The starting design is a 76-residue minibinder that rests its first helix and fourth strand against its target, a DUF424 domain-containing protein.

Target: MMMVEVEVYVKVHHHGKDIVVAVCDEDLLGKTFTDGPLKIEVSERFYGGEKVKVEEAMRIAKRATIANFLGKNSVKYAIKSKIIHKDAVIEVASIPHAQMIKII

Starting design: DDDEMMAYGEIMLRGNIPDITILKTEVERLSSDRWKVTIYYRINSEPKSIIWKFELILDLIGDTLYRIGYSINYYN

Co-folded model of the target and the binder:
């Protein structure tokens, strides 16, 4: 059995003083999920950056002033890396999602 | 600062919803480190008579603001 390393998509956006990092699980890019009136679009414009090992995505996300994590792996590793507090995870259409904003 | 919390709530809403028009935003401070932000919005692909109400709870832990809960209801 081959060992499979976890990869995610990460995209970095610069908006003035903010560094916005968007991370999503590999299998979610380009999909749309609906949970009642809430619609999550995993758009390539926002999440469609580079596919990298999840550890690299977390190193990139640690530099963010605003971060979004979508998917089981992205959220799990964001918690392990102490970027996201475990109590700040919600589920949208059974998909884990977390957001943070650094107050400077 | 209520204006900043309203802005942060709007940022958190827009990060996951592709095409909306925000109509009104309200904030209620629940504690020294917790706020409820209420956002009334339209989804631009829906009829303009359909208005949604998004409520979120923001919690400040250290220097970082987290969304710890939300609800969405038909307002109109």
């Amino acid at each position: 059995m081959m060992m499979v390393e976890v990869e995610v998509y990460v995209k970095v956006h610069h908006h003035g003083k903010d560094i916005v990092v968007a991370v999503c699980d590999e299998d979610l890019l380009g999909k749309t999920f609906t949970d009642g009136p809430l619609k999550i679009e995993v758009s390539e414009r926002f999440y469609g950056g580079e596919k990298v090992k999840v550890e690299e995505a977390m190193r990139i996300a640690k530099r963010a002033t605003i971060a979004n994590f979508l998917g089981k792996n992205s959220v799990k590793y964001a918690i392990k890396s102490k970027i996201i507090h475990k109590d700040a995870v919600i589920e949208v259409a059974s998909i884990p999602h977390a957001q943070m904003i650094k107050i400077i | 600062d209520d204006d900043e919390m309203m802005a942060y709530g709007e940022i958190m809403l827009r990060g996951n919803i592709p095409d909306i028009t925000i109509l009104k935003t309200e904030v209620e401070r629940l504690s020294s480190d917790r706020w409820k932000v209420t956002i009334y919005y339209r989804i631009n692909s829906e009829p303009k008579s359909i208005i949604w109400k998004f409520e979120l709870i923001l919690d400040l832990i250290g220097d970082t603001l987290y969304r710890i809960g939300y609800s969405i209801n038909y307002y109109n």

The binder's D63 and L65 pair backbone to backbone with target I103 and I101, while Y8 and M12 on the helix cover the same region. All structures and binding outcomes here are predictions, not measurements. Each variant is built from, and compared with, the best design so far, called the parent sequence.

## Variant 1: N16I

Binder N16, on the first helix, touches target I40 and hydrogen-bonds to H97. N16I comes out ahead in the prediction and is carried forward. Isoleucine gives up that bond and only grazes target L38, K39, I40, H97 and Q99, but a nonpolar side chain probably suits this partly greasy patch.

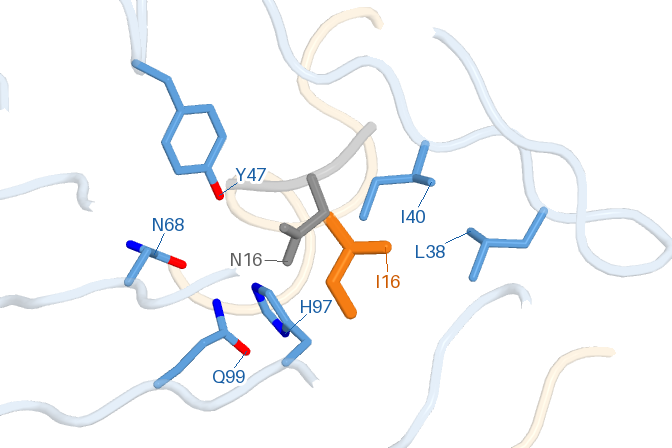
N16I near target L38, I40 and H97, with the old side chain gray, the new one orange and target residues blue. Each close-up shows one of several predicted models, with close polar atoms joined by dashes; the description keeps to bonds found in a majority of the models.

## Variant 2: Y66A

On the fourth strand, binder Y66 lies against target I84, H85, A88 and M100 and hydrogen-bonds to the I83 backbone. Y66A falls far behind. Alanine keeps just a faint contact with target A88, suggesting that the ring, its hydroxyl or both anchor this strand.

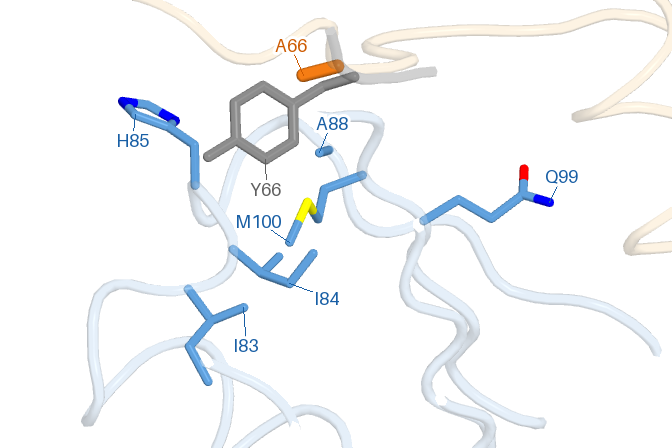
Y66A beside target I83, I84, H85, A88 and M100.

## Variant 3: Y8H, I17L, D63N, T64I

In the parent sequence, Y8 meets target I101 and I103, I17 meets L38, D63 pairs with I103, and T64 touches M100. Mutating all four puts the variant far behind. It has no reliably predicted placement, so contacts cannot show which mutation is responsible.

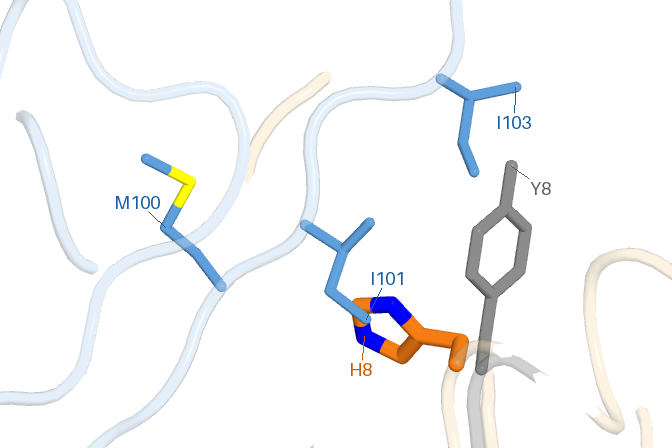
Y8H, overlaid on the parent's pose, near target M100, I101 and I103.

## Variant 4: L65F

Binder L65 pairs with the backbone of target I101 and leans on I103. L65F comes out behind. Phenylalanine keeps both interactions, but binder Y8 loses target I103, perhaps because the larger ring crowds it away.

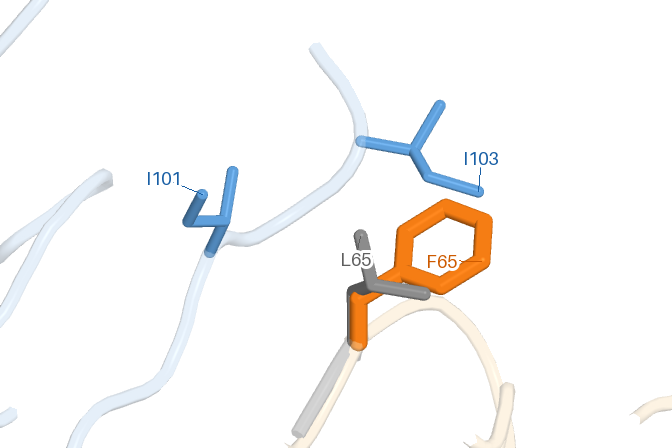
L65F beside target I101 and I103.

## Variant 5: D63I

Binder D63 sits in the loop before the fourth strand, bonded to the backbone of target I103. The prediction puts D63I far behind, with no dependable binding position. Aspartate often favors tight turns that branched isoleucine adopts poorly, so the loop's shape may be at stake.

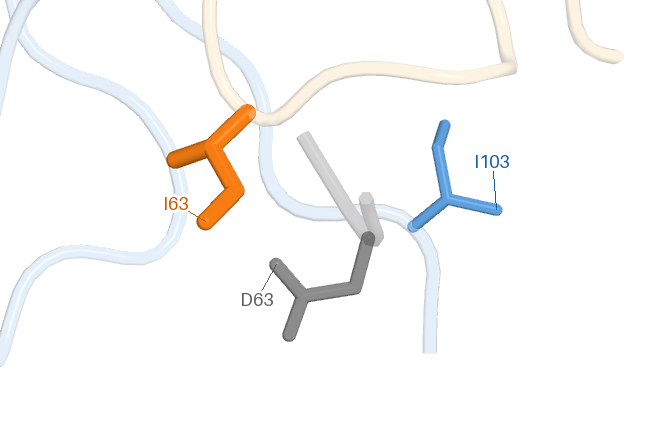
D63I, overlaid on the parent's pose, beside target I103.

## Variant 6: L65E

This mutation puts a charge where binder L65 meets target I101 and I103. L65E trails by a wide margin, and its placement is uncertain. Burying a carboxylate among nonpolar side chains is probably costly.

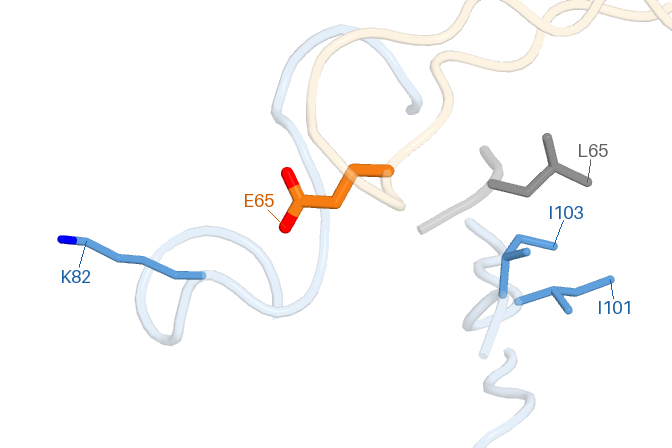
L65E, overlaid on the parent's pose, near target K82, I101 and I103.

## Variant 7: T64L

Binder T64 begins the fourth strand and touches target M100. T64L comes out ahead and joins the parent sequence. Leucine reaches target K102 as well as M100, while binder G15 gains a backbone hydrogen bond to target N68 and binder M12 loses M100. The longer reach may help in this sequence context.

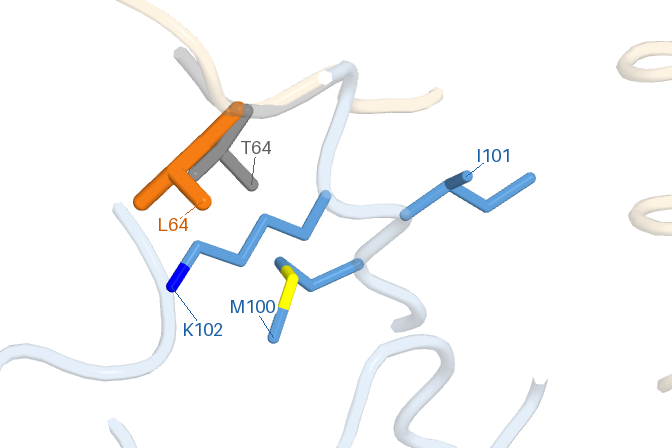
T64L beside target M100, I101 and K102.

## Variant 8: L64I

Binder L64, spanning target M100 and K102, becomes its isomer. L64I finishes about level, so leucine stays. Isoleucine retains only M100, and binder L65 loses its packing against target I101, which suggests that these lost contacts are dispensable.

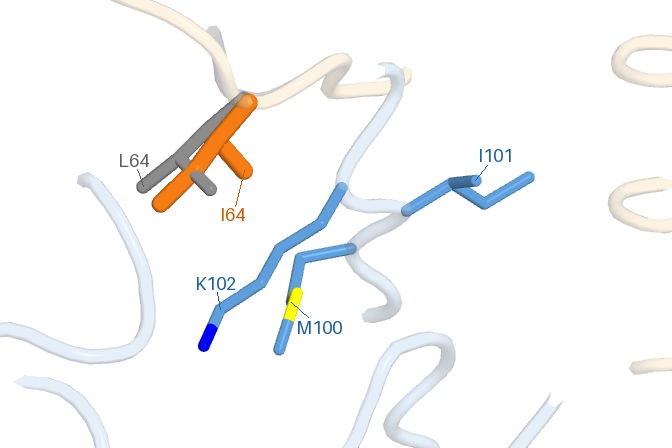
L64I beside target M100, I101 and K102.

## Variant 9: R67F

From the fourth strand, binder R67 lies along target I90 and Q99 and hydrogen-bonds to H97 and Q99. R67F lands behind in the prediction. Phenylalanine preserves the packing but cannot make those bonds, the likely reason for the drop.

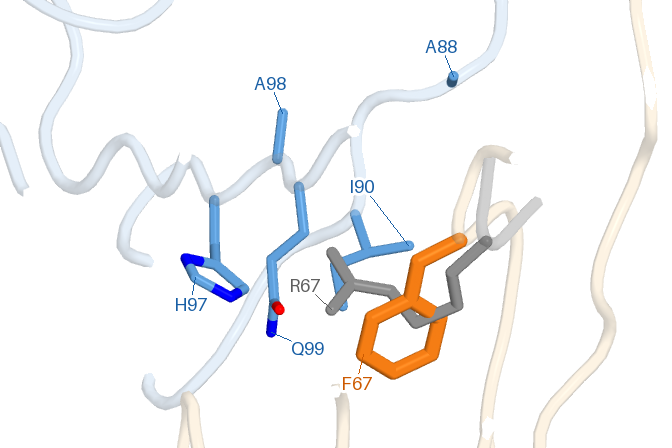
R67F near target I90, H97 and Q99.

## Variant 10: Y8R, T38D, S49D, W52Y

Binder Y8 covers target I101 and I103, and W52, on the third strand, touches target P37. Binder T38 (second strand) and S49 (a loop) have no lasting target contact. This combination comes out far behind. R8 forms a salt bridge with target D18 and keeps I101, leaving I103 to binder E4. Y52 still meets P37, but binder G15 loses its bond to target N68. Losing the ring at position 8 is a plausible cause, though it is not isolated.

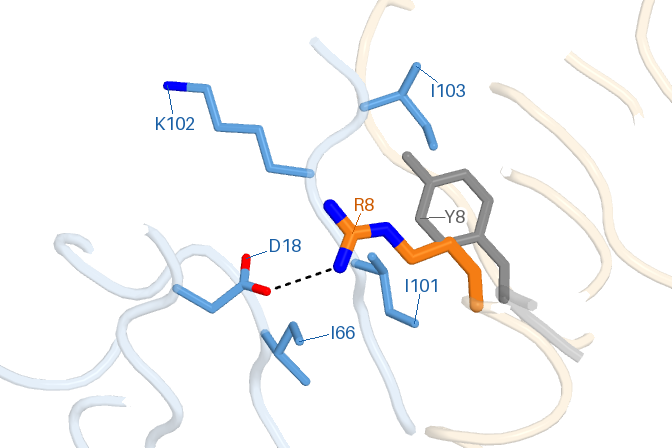
Y8R near target D18, I101 and I103.

## Variant 11: W52Y, D59R, I72A, N73E

These mutations lie on the third and fourth strands, where binder W52 touches target P37, I72 brushes target L38, and D59 and N73 make no consistent contact. The variant moves ahead, and all four are kept. Y52 holds P37, A72 and E73 skim it, and R59 stays clear. Binder I16 gains a backbone pairing with target E41, binder P18 also meets E41, and binder I43 reaches target K39. Meanwhile, binder G15 and I17 lose target N68 and L38, respectively. The binder may be settling differently, but no single mutation can take the credit.

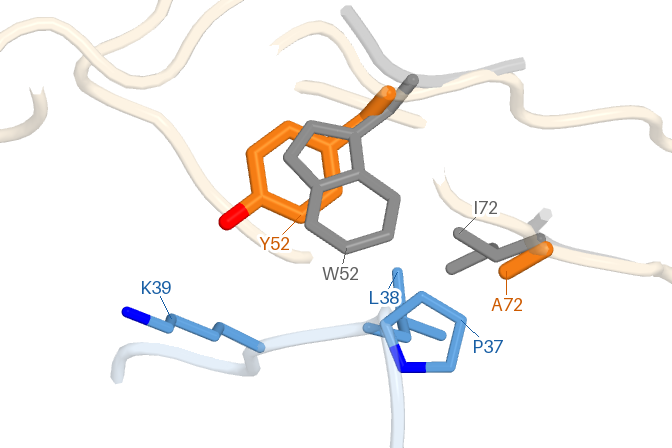
W52Y and I72A near target P37, L38 and K39.

## Variant 12: L64T

Binder L64, against target M100 and K102, returns to threonine. The result is roughly a tie, and leucine remains. Threonine touches only M100, and binder D63 and L65 lose packing against target K102 and I101. Leucine's earlier advantage seems to depend on the surrounding sequence.

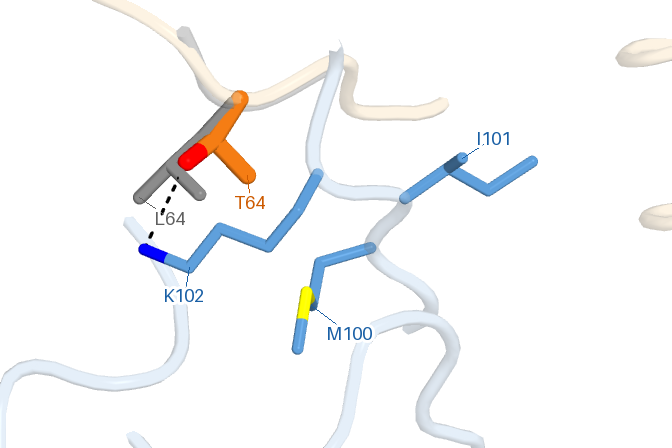
L64T beside target M100, I101 and K102.

## Variant 13: P18H

Binder P18, in the loop after the first helix, rests on target E41. P18H comes out ahead and enters the parent sequence. Histidine contacts F46 on a target helix instead, and ring-against-ring packing may explain the gain.

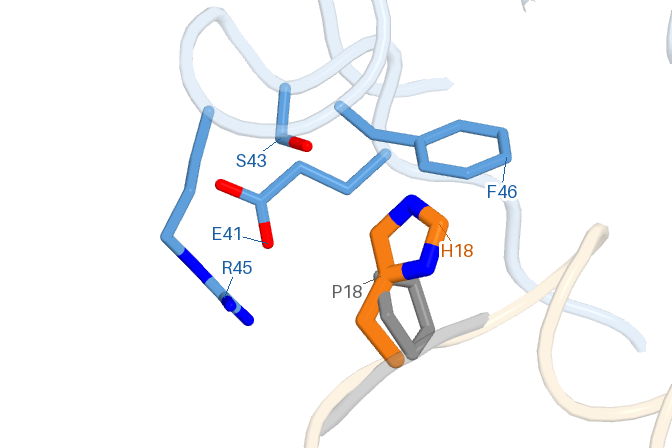
P18H near target E41 and F46.

## Variant 14: E73M

Binder E73, on the fourth strand, only skims target P37. With E73M, the design drops behind. Methionine sits just as lightly on P37. Binder Y70 and A72 gain contacts while binder I16, I17 and D63 lose some, so the contacts offer no clear explanation.

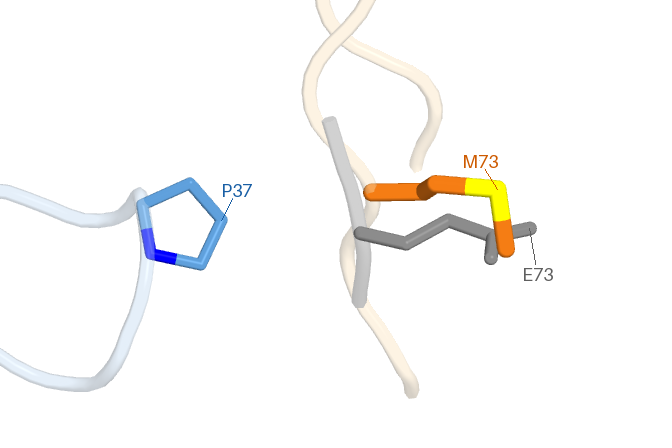
E73M beside target P37.

## Variant 15: G15S, F54Y, Y66N, R67T

Binder G15 bonds through its backbone to target N68, and F54 touches target L38. Binder Y66 contacts the target's I83 to H85 stretch, A88 and M100, while R67 engages target I90, H97 and Q99. Together the mutations finish far behind. S15 adds hydrogen bonds to target Y47 and Q99, and Y54 keeps L38, but N66 retains only A88 and T67 only I90. Losses at 66 and 67 probably outweigh the gains, consistent with the single mutations there.

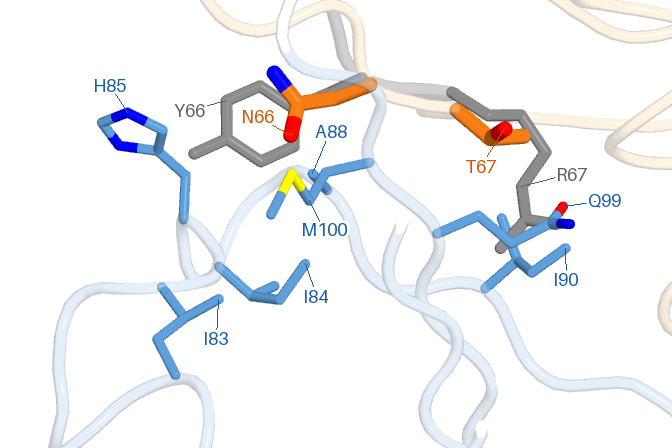
Y66N and R67T near target I83, H85, A88, I90 and Q99.

## Variant 16: I16M

Binder I16 now nestles against target L38 and I40. I16M comes out about even and is not kept. Methionine holds I40 while binder I17 shifts from target K39 to L38, so either nonpolar residue seems to serve.

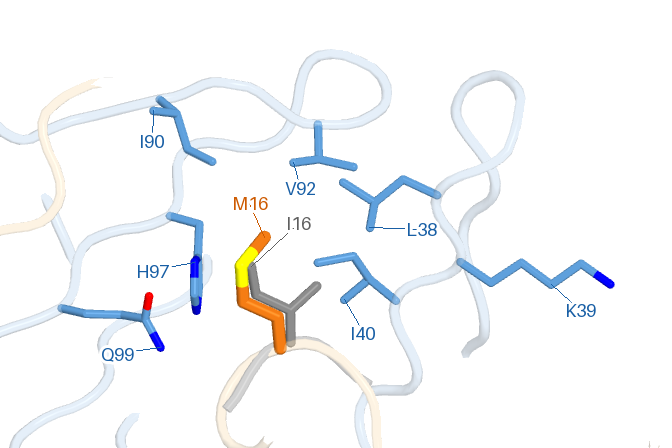
I16M near target L38, K39 and I40.

## Variant 17: Y8R, H18G, I61V, L64N

In the parent sequence, Y8 covers target I101 and I103, H18 meets F46, third-strand I61 meets H85, and L64 spans M100 and K102. The prediction places this variant far behind. R8 bridges to target D18 and touches I66 and I101 but loses I103. G18 loses F46, V61 hardly reaches H85, and N64 keeps only M100. New salt bridges, including binder E4 to target K17, apparently cannot repay the lost packing, though the mutations' effects cannot be separated.

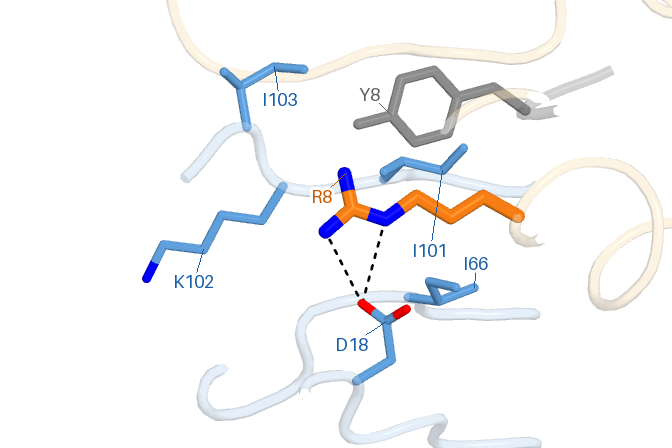
Y8R near target D18, I66, I101 and I103.

## What the predictions favor

The best design is variant 13, which carries N16I, P18H, W52Y, D59R, T64L, I72A and N73E. It comes out far ahead of the start, with a confidently predicted interface.

Final design: DDDEMMAYGEIMLRGIIHDITILKTEVERLSSDRWKVTIYYRINSEPKSIIYKFELILRLIGDLLYRIGYSAEYYN

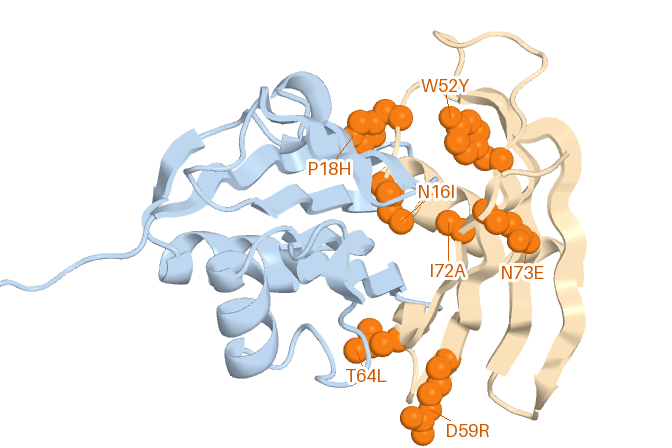
The final complex, with the target pale blue, the binder pale orange and side chains that differ from the start as orange spheres.

The predictions favor a binder that pairs its backbone with target I101 and I103 and shelters them with nonpolar side chains. On the binder, that means aspartate at 63, leucine at 65 and probably tyrosine at 8. Alongside, Y66 and R67 carry the interface by combining packing with hydrogen bonds.

At the helix end, binder position 16 prefers a nonpolar residue facing target I40, and histidine at 18 reaches target F46. Binder position 64 is tolerant, with isoleucine or threonine matching leucine in some contexts, while 73 fares better with glutamate than methionine.

The changes to avoid are charge or extra bulk at 65, isoleucine at 63, a small residue at 66 and loss of hydrogen bonding at 67. Variants that gain salt bridges while giving up established packing also come out behind.